A phenylalanine on a strand of the target, a Nup37-like nucleoporin from Pleocyemata, sits at the center of this site, where both a strand and a helix of a 75-residue minibinder meet it.

Target sequence: MTSPRVCGRVPHRHRLRFLLTSPGMVVCFHPQDPDLLLVAEKKGVLRVYSVTSGCSTLFLRCPGPLLCADWSIPDPALIVAAGAKGLTVWNVASLQPHSEAVEVGGVERILALKVCRSTPGLVATQAAPHTVRVTHLHSNKIPIAVHLKVIGGMSWHQNLPYLAVGSDRKILLWKIDNV

Starting binder: GKKLFDAFEVQMDDDVSRETRQKVENYLLEKVDEMKNTEEIRKVLEEARKKFGVKKLTITFLDSSGKKVKIEVSS

Here is the predicted structure of the unmutated complex.
Amino acid sequence: MTSPRVCGRVPHRHRLRFLLTSPGMVVCFHPQDPDLLLVAEKKGVLRVYSVTSGCSTLFLRCPGPLLCADWSIPDPALIVAAGAKGLTVWNVASLQPHSEAVEVGGVERILALKVCRSTPGLVATQAAPHTVRVTHLHSNKIPIAVHLKVIGGMSWHQNLPYLAVGSDRKILLWKIDNV
Amino acid sequence: GKKLFDAFEVQMDDDVSRETRQKVENYLLEKVDEMKNTEEIRKVLEEARKKFGVKKLTITFLDSSGKKVKIEVSS
């Protein structure tokens, strides 16, 4: 039982406040660079903050409303966001569009997305009303598309192409075969 | 539709406080759809620079052909 009055010496607190122009929808640390924080706003503005400086130099836009976004790893510094016209992908290291809004799967409303941490270009999406897809961004192939009610979310394994999905009272673990 | 500023960077003097930086950035974001050419971009940058008391303000972005463009205003 830890004491709530840990005292004597309180470290200097670096309290950062970020003022946005619309409601924040996503806050997501970069999985490899500990100084990078992605913040995405409902109207389609995404910002990359440095945790150390508390400032952002990079701004990205996609058509709003924006519901979800994630970093793409292991690709260099890519961001994937789901807005009004599907998925948009940026290379934040160079401003080069990479490119390209990638419009995936017609007019589905994407409620959540998670980018695979081991296989380049794999993205898991939860679409309304109850569809889970695993899509390869570069080819637009959909290796998995299932009717599944997600409860509790989706999570990728850090090193293997395994996706965990919560549904009802079950945790489903999917191995995503290559190609 | 045509898109300017699908991605851009903003730079200003190192001594600008974090709060002032955020105000400048939000001002630019509110005006981003009004900045359709180099002249309008410089006008908005100069307005922001003067309004918030910043000495130098730079925006870097990609134009419609994918070429990197850098525009700077200073006192």
């Amino acid at each position: 039982m830890t004491s709530p009055r840990v005292c004597g010496r309180v470290p200097h607190r670096h309290r950062l406040r970020f003022l946005l122009t619309s409601p924040g929808m996503v806050v997501c640390f970069h999985p490899q660079d500990p100084d990078l924080l992605l913040v995405a706003e409902k109207k389609g503005v995404l910002r990359v903050y440095s945790v150390t400086s508390g400032c952002s130099t990079l701004f990205l836009r996609c058509p709003g409303p924006l519901l979800c976004a994630d970093w793409s790893i292991p690709d260099p510094a890519l961001i994937v966001a789901a807005g009004a016209k599907g998925l948009t992908v940026w290379n934040v290291a160079s401003l080069q569009p990479h490119s390209e809004a990638v419009e995936v799967g017609g007019v589905e409303r994407i409620l959540a997305l998670k980018v695979c941490r081991s296989t380049p270009g794999l993205v898991a999406t939860q679409a309304a009303p109850h569809t889970v897809r695993v899509t390869h961004l570069h080819s637009n192939k959909i290796p998995i598309a299932v009717h599944l009610k997600v409860i509790g979310g989706m999570s990728w394994h850090q090193n293997l192409p395994y996706l965990a999905v919560g549904s009802d009272r079950k945790i489903l673990l999917w191995k995503i075969d290559n190609v | 539709g045509k898109k300017l500023f699908d991605a851009f960077e903003v730079q200003m003097d190192d001594d600008v406080s974090r709060e002032t930086r955020q105000k400048v950035e939000n001002y630019l974001l509110e005006k981003v759809d009004e900045m359709k050419n180099t002249e309008e971009i410089r006008k908005v940058l100069e307005e922001a620079r003067k309004k918030f008391g910043v000495k130098k303000l730079t925006i870097t972005f990609l134009d419609s052909s994918g070429k990197k463009v850098k525009i700077e205003v200073s006192s």

That residue is target Phe59. The binder's first strand pairs with the target backbone from Thr57 to Arg61, while its first helix runs from the target's Leu16–Thr21 loop across Phe59 to Arg61. All structures and changes in binding described here come from computation, with no laboratory measurement. Replacements are always in the binder, and each mutant is compared with the working design, the best one up to that point.

## Mutant 1

With p.Val10Ile, the binder is predicted to bind much more tightly. Val10, on the first strand, packs against target Phe59 and makes a backbone hydrogen bond with target Thr57. Ile10 keeps the packing but loses that bond. Its extra carbon probably covers the aromatic ring better, while its branched shape still suits a strand. This becomes the working design.

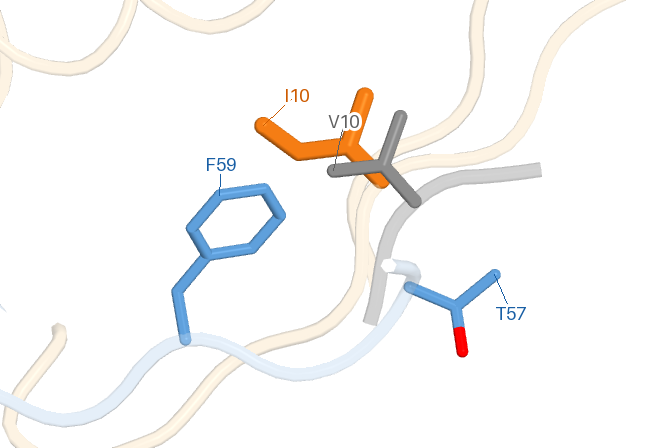
p.Val10Ile beside target Thr57 and Phe59, with the old side chain gray, the new one orange and target residues blue. Dashes in these pictures mark polar contacts in a single prediction; only those that persist from model to model count as bonds in the text.

## Mutant 2

The helix replacements p.Gln22Trp/p.Glu25Val/p.Val32Arg give a far poorer predicted binder. Gln22 had hydrogen-bonded to the backbone of target Arg17 and Leu19, Glu25 had rested on Phe59, and Val32 on Arg61. The binder now adopts a different pose, with Trp22 near target Glu103 and Arg133 and Val25 on Ile144. Lost hydrogen bonds and a positive charge facing target Arg61 could both disfavor the original pose.

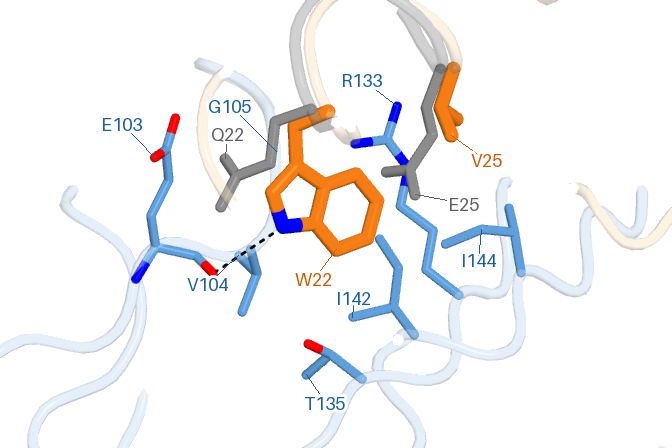
p.Gln22Trp/p.Glu25Val near target Glu103, Arg133 and Ile144, with the old binder laid onto the new pose.

## Mutant 3

Predicted affinity is much lower for p.Asp6Lys/p.Glu9Asn/p.Leu29Phe. Lys6 keeps the backbone bond to target Arg61. Asn9 keeps contact with target Pro97, leaves Gln96 and bonds to the Thr57 backbone. Phe29 adds target Thr21 and Lys43 to the Val45 and Phe59 that leucine touched. These contacts do not explain the drop, though a lysine near Arg61 or a bulky ring under the helix may be unfavorable.

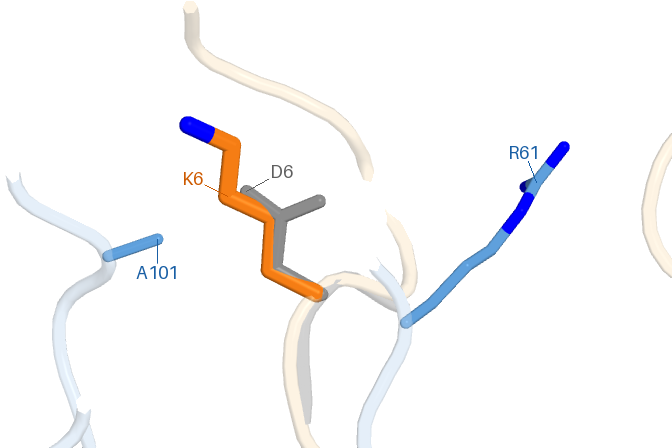
p.Asp6Lys with target Arg61 and Ala101.

## Mutant 4

p.Asp14Lys/p.Gln22Glu/p.Val32Leu is expected to help. Loop position 14 makes no lasting target contact in either form. Glu22 retains the packing on target Phe18 and Leu19 and the bond to the Leu19 backbone, while the bond to the Arg17 backbone passes to binder Arg18. Leu32, like valine, lies against target Arg61, and binder Leu29 now reaches Thr21. The helix may sit more snugly, but no single replacement can be credited. All three enter the working design.

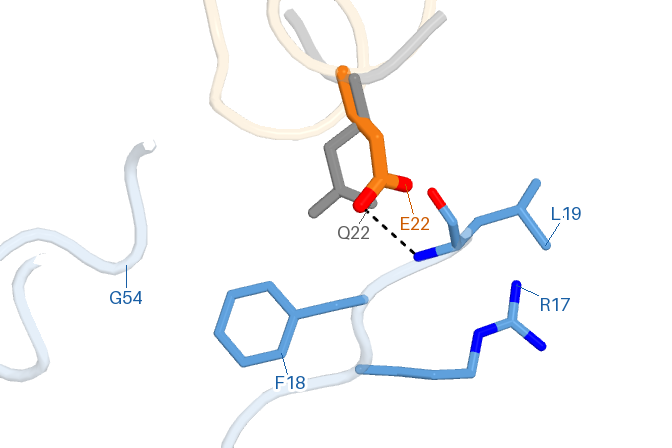
p.Gln22Glu with target Arg17, Phe18, Leu19 and Gly54.

## Mutant 5

The mutant p.Glu25Asp/p.Leu29Val/p.Lys36His is predicted to bind more weakly. Asp25 still touches target Phe59, Val29 keeps leucine's contacts with Thr21, Val45 and Phe59, and loop position 36 stays clear of the target. Binder Asp6 loses a backbone bond to target Trp90. Shortening two neighbors over Phe59 at once might loosen the packing, but the contacts leave the cause open.

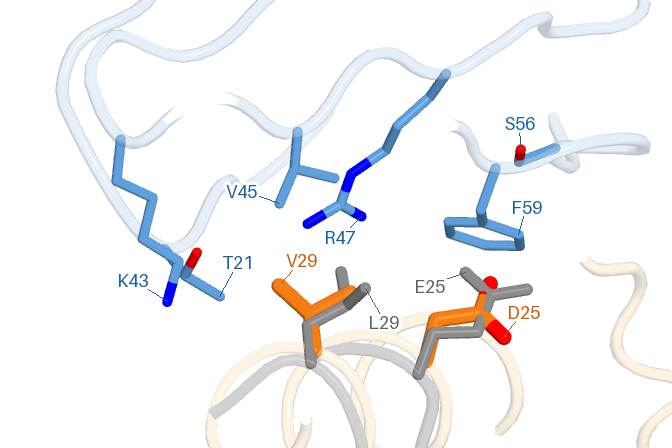
p.Leu29Val and p.Glu25Asp around target Thr21, Val45, Ser56 and Phe59.

## Mutant 6

p.Ala7Met/p.Asn26Leu/p.Leu29Glu is expected to hurt badly, and no reliable binding pose emerges. In the working design, Ala7 lies against target Pro97, Asn26 hydrogen-bonds to Arg47 and the Leu19 backbone, and Leu29 covers Val45 and Phe59. Leucine cannot make asparagine's side-chain bonds, and glutamate brings charge to a nonpolar patch, so either is a plausible cause.

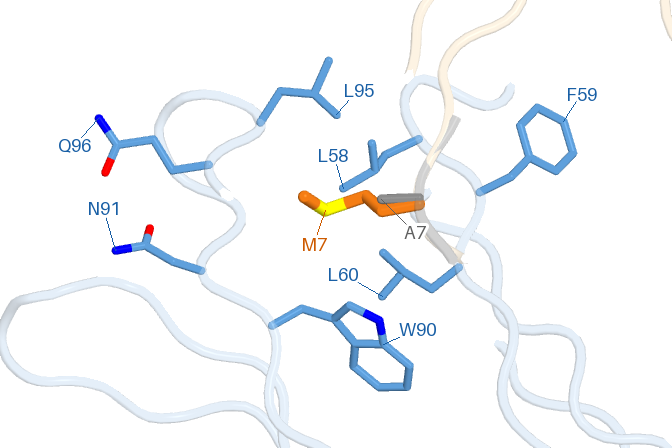
p.Ala7Met with target Leu58, Phe59, Leu60 and Trp90.

## Mutant 7

On its own, p.Glu25Ser makes a much poorer predicted binder. Serine still contacts target Phe59, but binder Leu29 loses Thr21, while the first strand gains contacts with target Thr57 and Leu58. The contacts hardly account for so large a loss. Serine may cover too little of the ring, and it also supports a helix less well than glutamate.

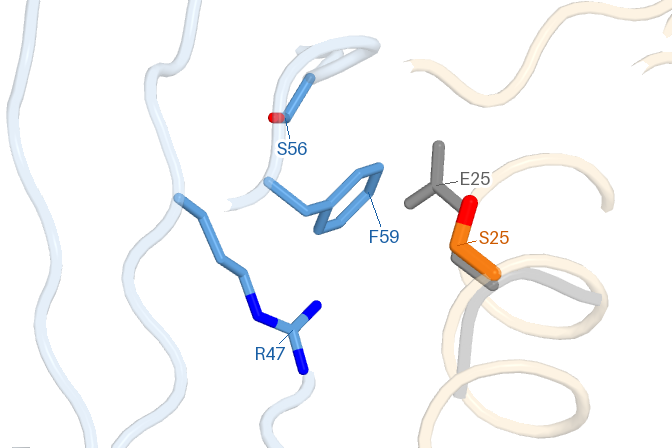
p.Glu25Ser with target Arg47, Ser56 and Phe59.

## Mutant 8

For p.Phe5Trp/p.Arg18Ser/p.Asn26Leu, predicted affinity is far lower. Position 5 only grazes target Arg61 with either ring. Ser18 gives up arginine's contacts with target Leu16, Arg17 and Gly54. Leu26 packs on target Leu19 and Leu20 but loses the bonds to Leu19 and Arg47, and the salt bridge from binder Glu30 to target Lys43 also goes. Nonpolar packing seems a poor substitute for these polar anchors along the helix.

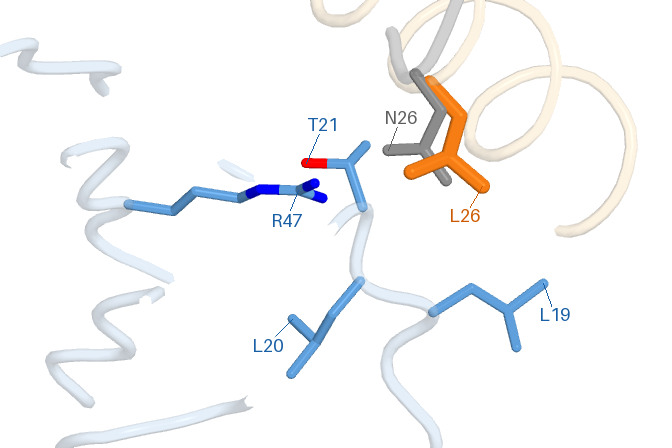
p.Asn26Leu with target Leu19, Leu20, Thr21 and Arg47.

## Mutant 9

p.Ala7Ser/p.Glu9Thr/p.Leu29Val is predicted to bind more tightly. Ser7 adds a hydrogen bond to the backbone of target Pro97. Thr9, a good strand former, packs on target Leu58, which glutamate only brushed. Val29 keeps leucine's partners, and binder Asp6 gains bonds to target Trp90 and Ser99. The new contacts suggest a better seated strand, although the replacements are not tested separately. Valine at 29 is evidently acceptable in this company, and all three join the working design.

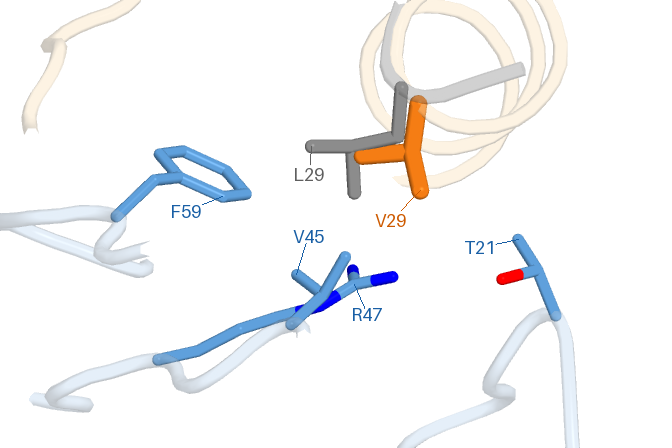
p.Leu29Val with target Thr21, Val45, Arg47 and Phe59.

## Mutant 10

Predicted affinity falls sharply with p.Ile10Gly, and the model cannot place the binder with confidence. Glycine removes the side chain that packed on target Phe59 and makes the strand more flexible. The order of isoleucine, valine, then glycine suggests that nonpolar bulk matters here.

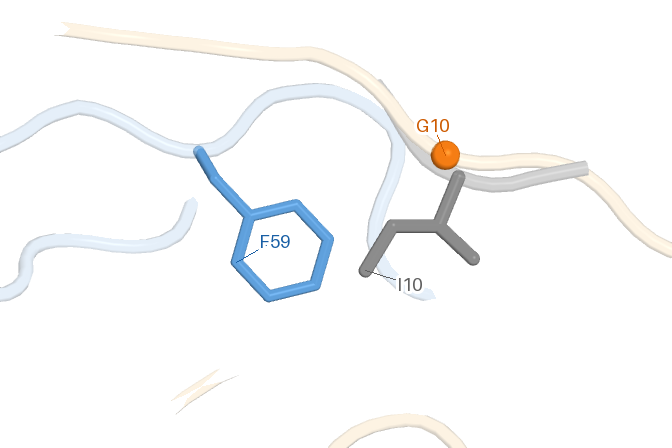
p.Ile10Gly and target Phe59, with the mutant laid onto the earlier design's pose.

## Mutant 11

p.Lys3Val is expected to hurt. This loop position is peripheral: lysine skims target Pro63, and valine skims Arg61. Nearby, however, binder Asp6 loses contacts with target Trp90 and Ser99. The effect may therefore be indirect, through a shift in the binder's N-terminal loop.

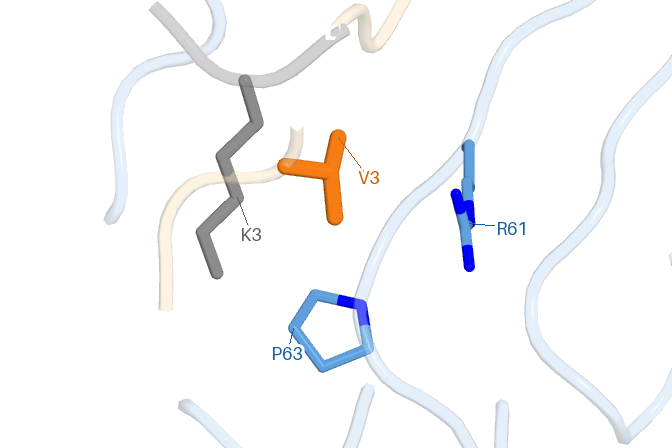
p.Lys3Val with target Arg61 and Pro63.

## Mutant 12

Predicted binding is essentially unchanged by p.Asp6Thr/p.Glu25Asp/p.Leu62Val. Thr6 keeps its backbone bonds to target Arg61 and Trp90 but loses aspartate's other bonds to Trp90 and Ser99. Asp25 stays on target Phe59 without glutamate's bond to Ser56. On the second strand, Val62 touches target Pro97, His98 and Ser99, where leucine touched Gln96 and His98. The lost bonds appear dispensable or offset by new contacts, and the working design stays.

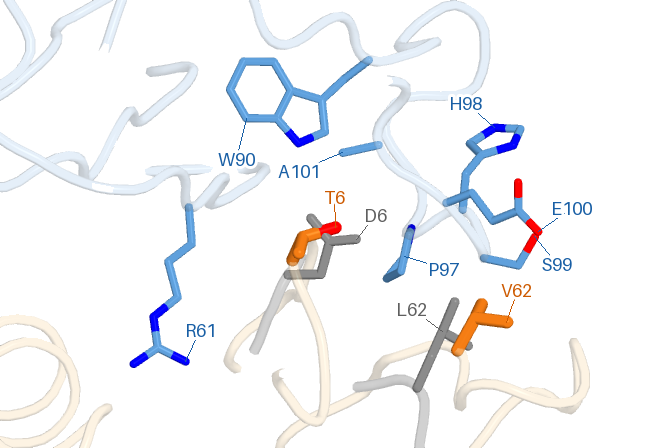
p.Asp6Thr/p.Leu62Val with target Arg61, Trp90, Pro97, His98 and Ser99.

## Mutant 13

p.Ser7Leu/p.Glu25Phe/p.Asn26Glu is a far poorer predicted binder, with no dependable pose. The replacements remove the side chains that bonded to target Pro97, to Ser56, and to Leu19 and Arg47, respectively. Glutamate could in principle pair with Arg47, but it is longer than asparagine and lacks its hydrogen-bond donor. Crowding by leucine or phenylalanine is also possible.

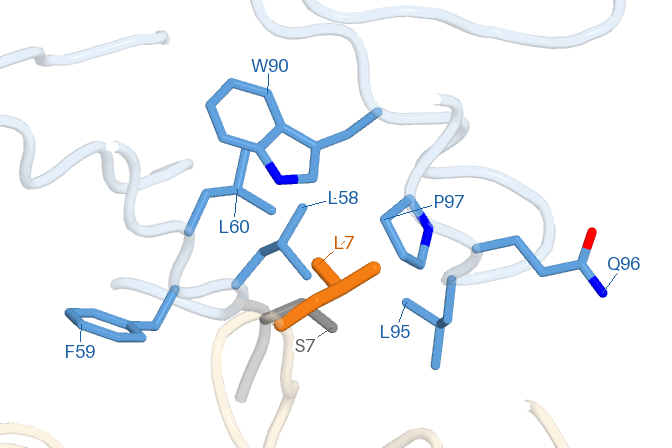
p.Ser7Leu with target Leu58, Leu60, Trp90 and Pro97.

## Mutant 14

With p.Leu4Tyr/p.Phe8Asn/p.Asp33Trp, the binder is predicted to bind much more weakly. Tyr4 loses leucine's glancing contact with target Arg61. Asn8 keeps the backbone pairing with target Phe59 and bonds to Arg61, but no longer packs on the ring. Trp33 trades a salt bridge with Arg61 for packing on that residue and Lys43–Val45. The new contacts probably cannot repay the lost aromatic packing and charge pair.

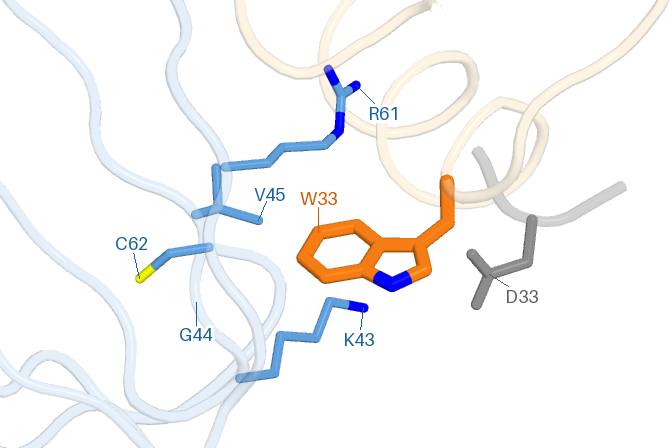
p.Asp33Trp with target Lys43, Gly44, Val45 and Arg61.

## Mutant 15

A large drop in predicted affinity follows p.Glu25Lys/p.Phe61Leu/p.Leu62Val. Lys25 still contacts target Ser56 and Phe59, Leu61 loses a marginal contact with Gln96, and Val62 keeps leucine's partners. More telling, perhaps, binder Ile10 comes off Phe59. A positive charge near target Arg47, or altered packing within the binder around position 61, could be responsible.

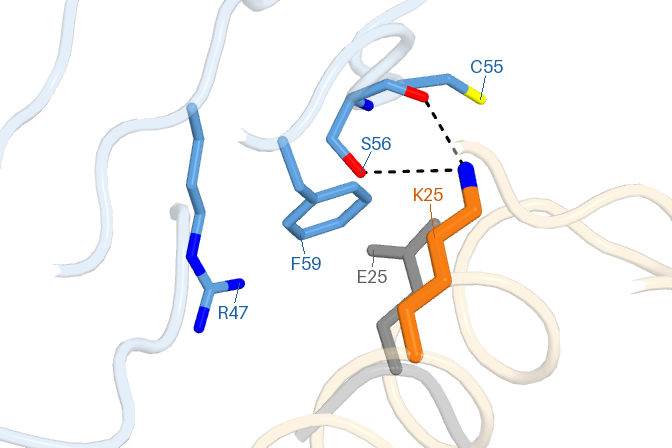
p.Glu25Lys with target Arg47, Cys55, Ser56 and Phe59.

## Mutant 16

p.Lys2Ser/p.Ser7Gln/p.Gln11Pro leaves predicted affinity about level. Ser2 loses lysine's contact with target His98, and position 11 remains off the interface. Gln7 packs on target Leu60, Trp90 and Pro97 and bonds to the backbone of His98 and Ser99, while binder Asp6 loses bonds to Trp90 and Ser99. One polar network seems to stand in for another. The working design is retained.

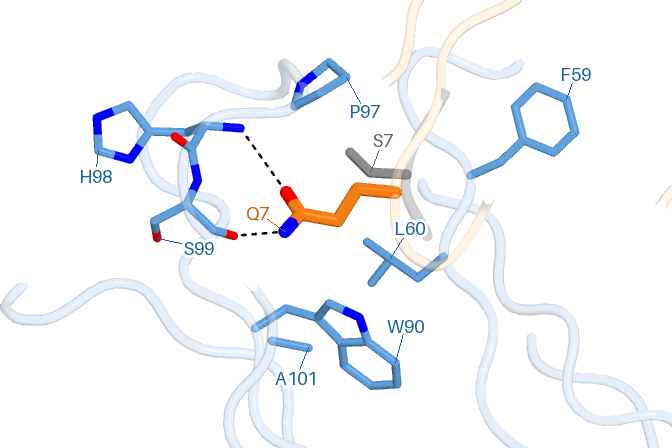
p.Ser7Gln with target Leu60, Trp90, Pro97, His98 and Ser99.

## Mutant 17

p.Arg18Phe/p.Asn26Met/p.Val29Ala is expected to hurt severely. Phe18 packs on target Leu16–Phe18 but loses arginine's bond to the Arg17 backbone. Met26 touches target Leu19 without asparagine's hydrogen bonds, and Ala29 no longer reaches Thr21, Val45 or Phe59. The first strand gains backbone bonds to target Cys55 and Thr57, which apparently cannot make up for the helix's losses.

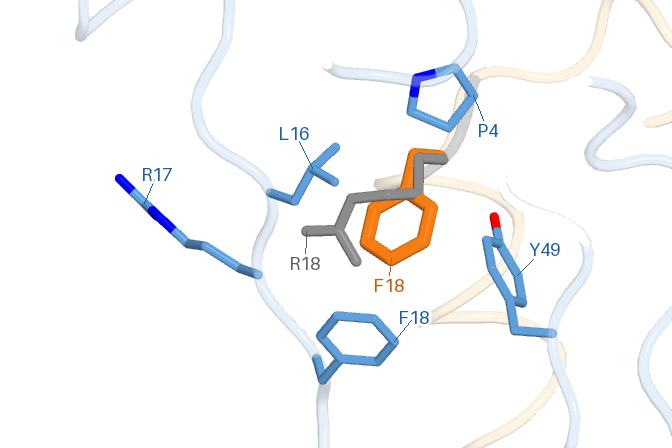
p.Arg18Phe with target Leu16, Arg17 and Phe18, with the old binder laid onto the new pose.

## What the predictions favor

The best design overall is mutant 9, which carries p.Ala7Ser/p.Glu9Thr/p.Val10Ile/p.Asp14Lys/p.Gln22Glu/p.Leu29Val/p.Val32Leu. It is predicted to bind much more tightly than the starting binder, with a confidently modelled interface.

Final binder: GKKLFDSFTIQMDKDVSRETREKVENYLVEKLDEMKNTEEIRKVLEEARKKFGVKKLTITFLDSSGKKVKIEVSS

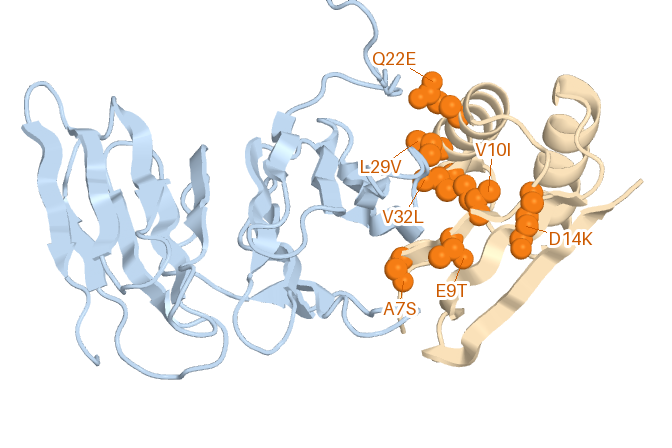
The whole final complex, with the target pale blue, the binder pale orange and side chains that differ from the start as orange spheres.

The predictions favor covering target Phe59 from both strand and helix, using binder Phe8, Ile10, Glu25, and leucine or valine at 29. Single replacements give the clearest evidence: isoleucine is preferred to valine or glycine at 10, glutamate to serine at 25, and lysine to valine at the peripheral position 3.

Around this center, they favor polar side chains that meet the target's loop backbones and positive charges. These are binder Arg18 and Glu22 at target Arg17–Leu19, Asn26 at Leu19 and Arg47, Glu30 at Lys43, and Asp33 at Arg61, with Leu32 packed alongside. Every mutant that replaces Asn26 is a far poorer predicted binder, though each carries other changes too.

The edge near target Trp90 and Pro97–Ser99 is more forgiving. It accepts aspartate or threonine at binder position 6 and serine or glutamine at 7, with Thr9 nearby on target Leu58.

The changes to avoid are stripping side chains away from Phe59 and, judging from combined replacements only, exchanging the helix's polar anchors for large hydrophobic residues or placing positive charges near target Arg47 and Arg61.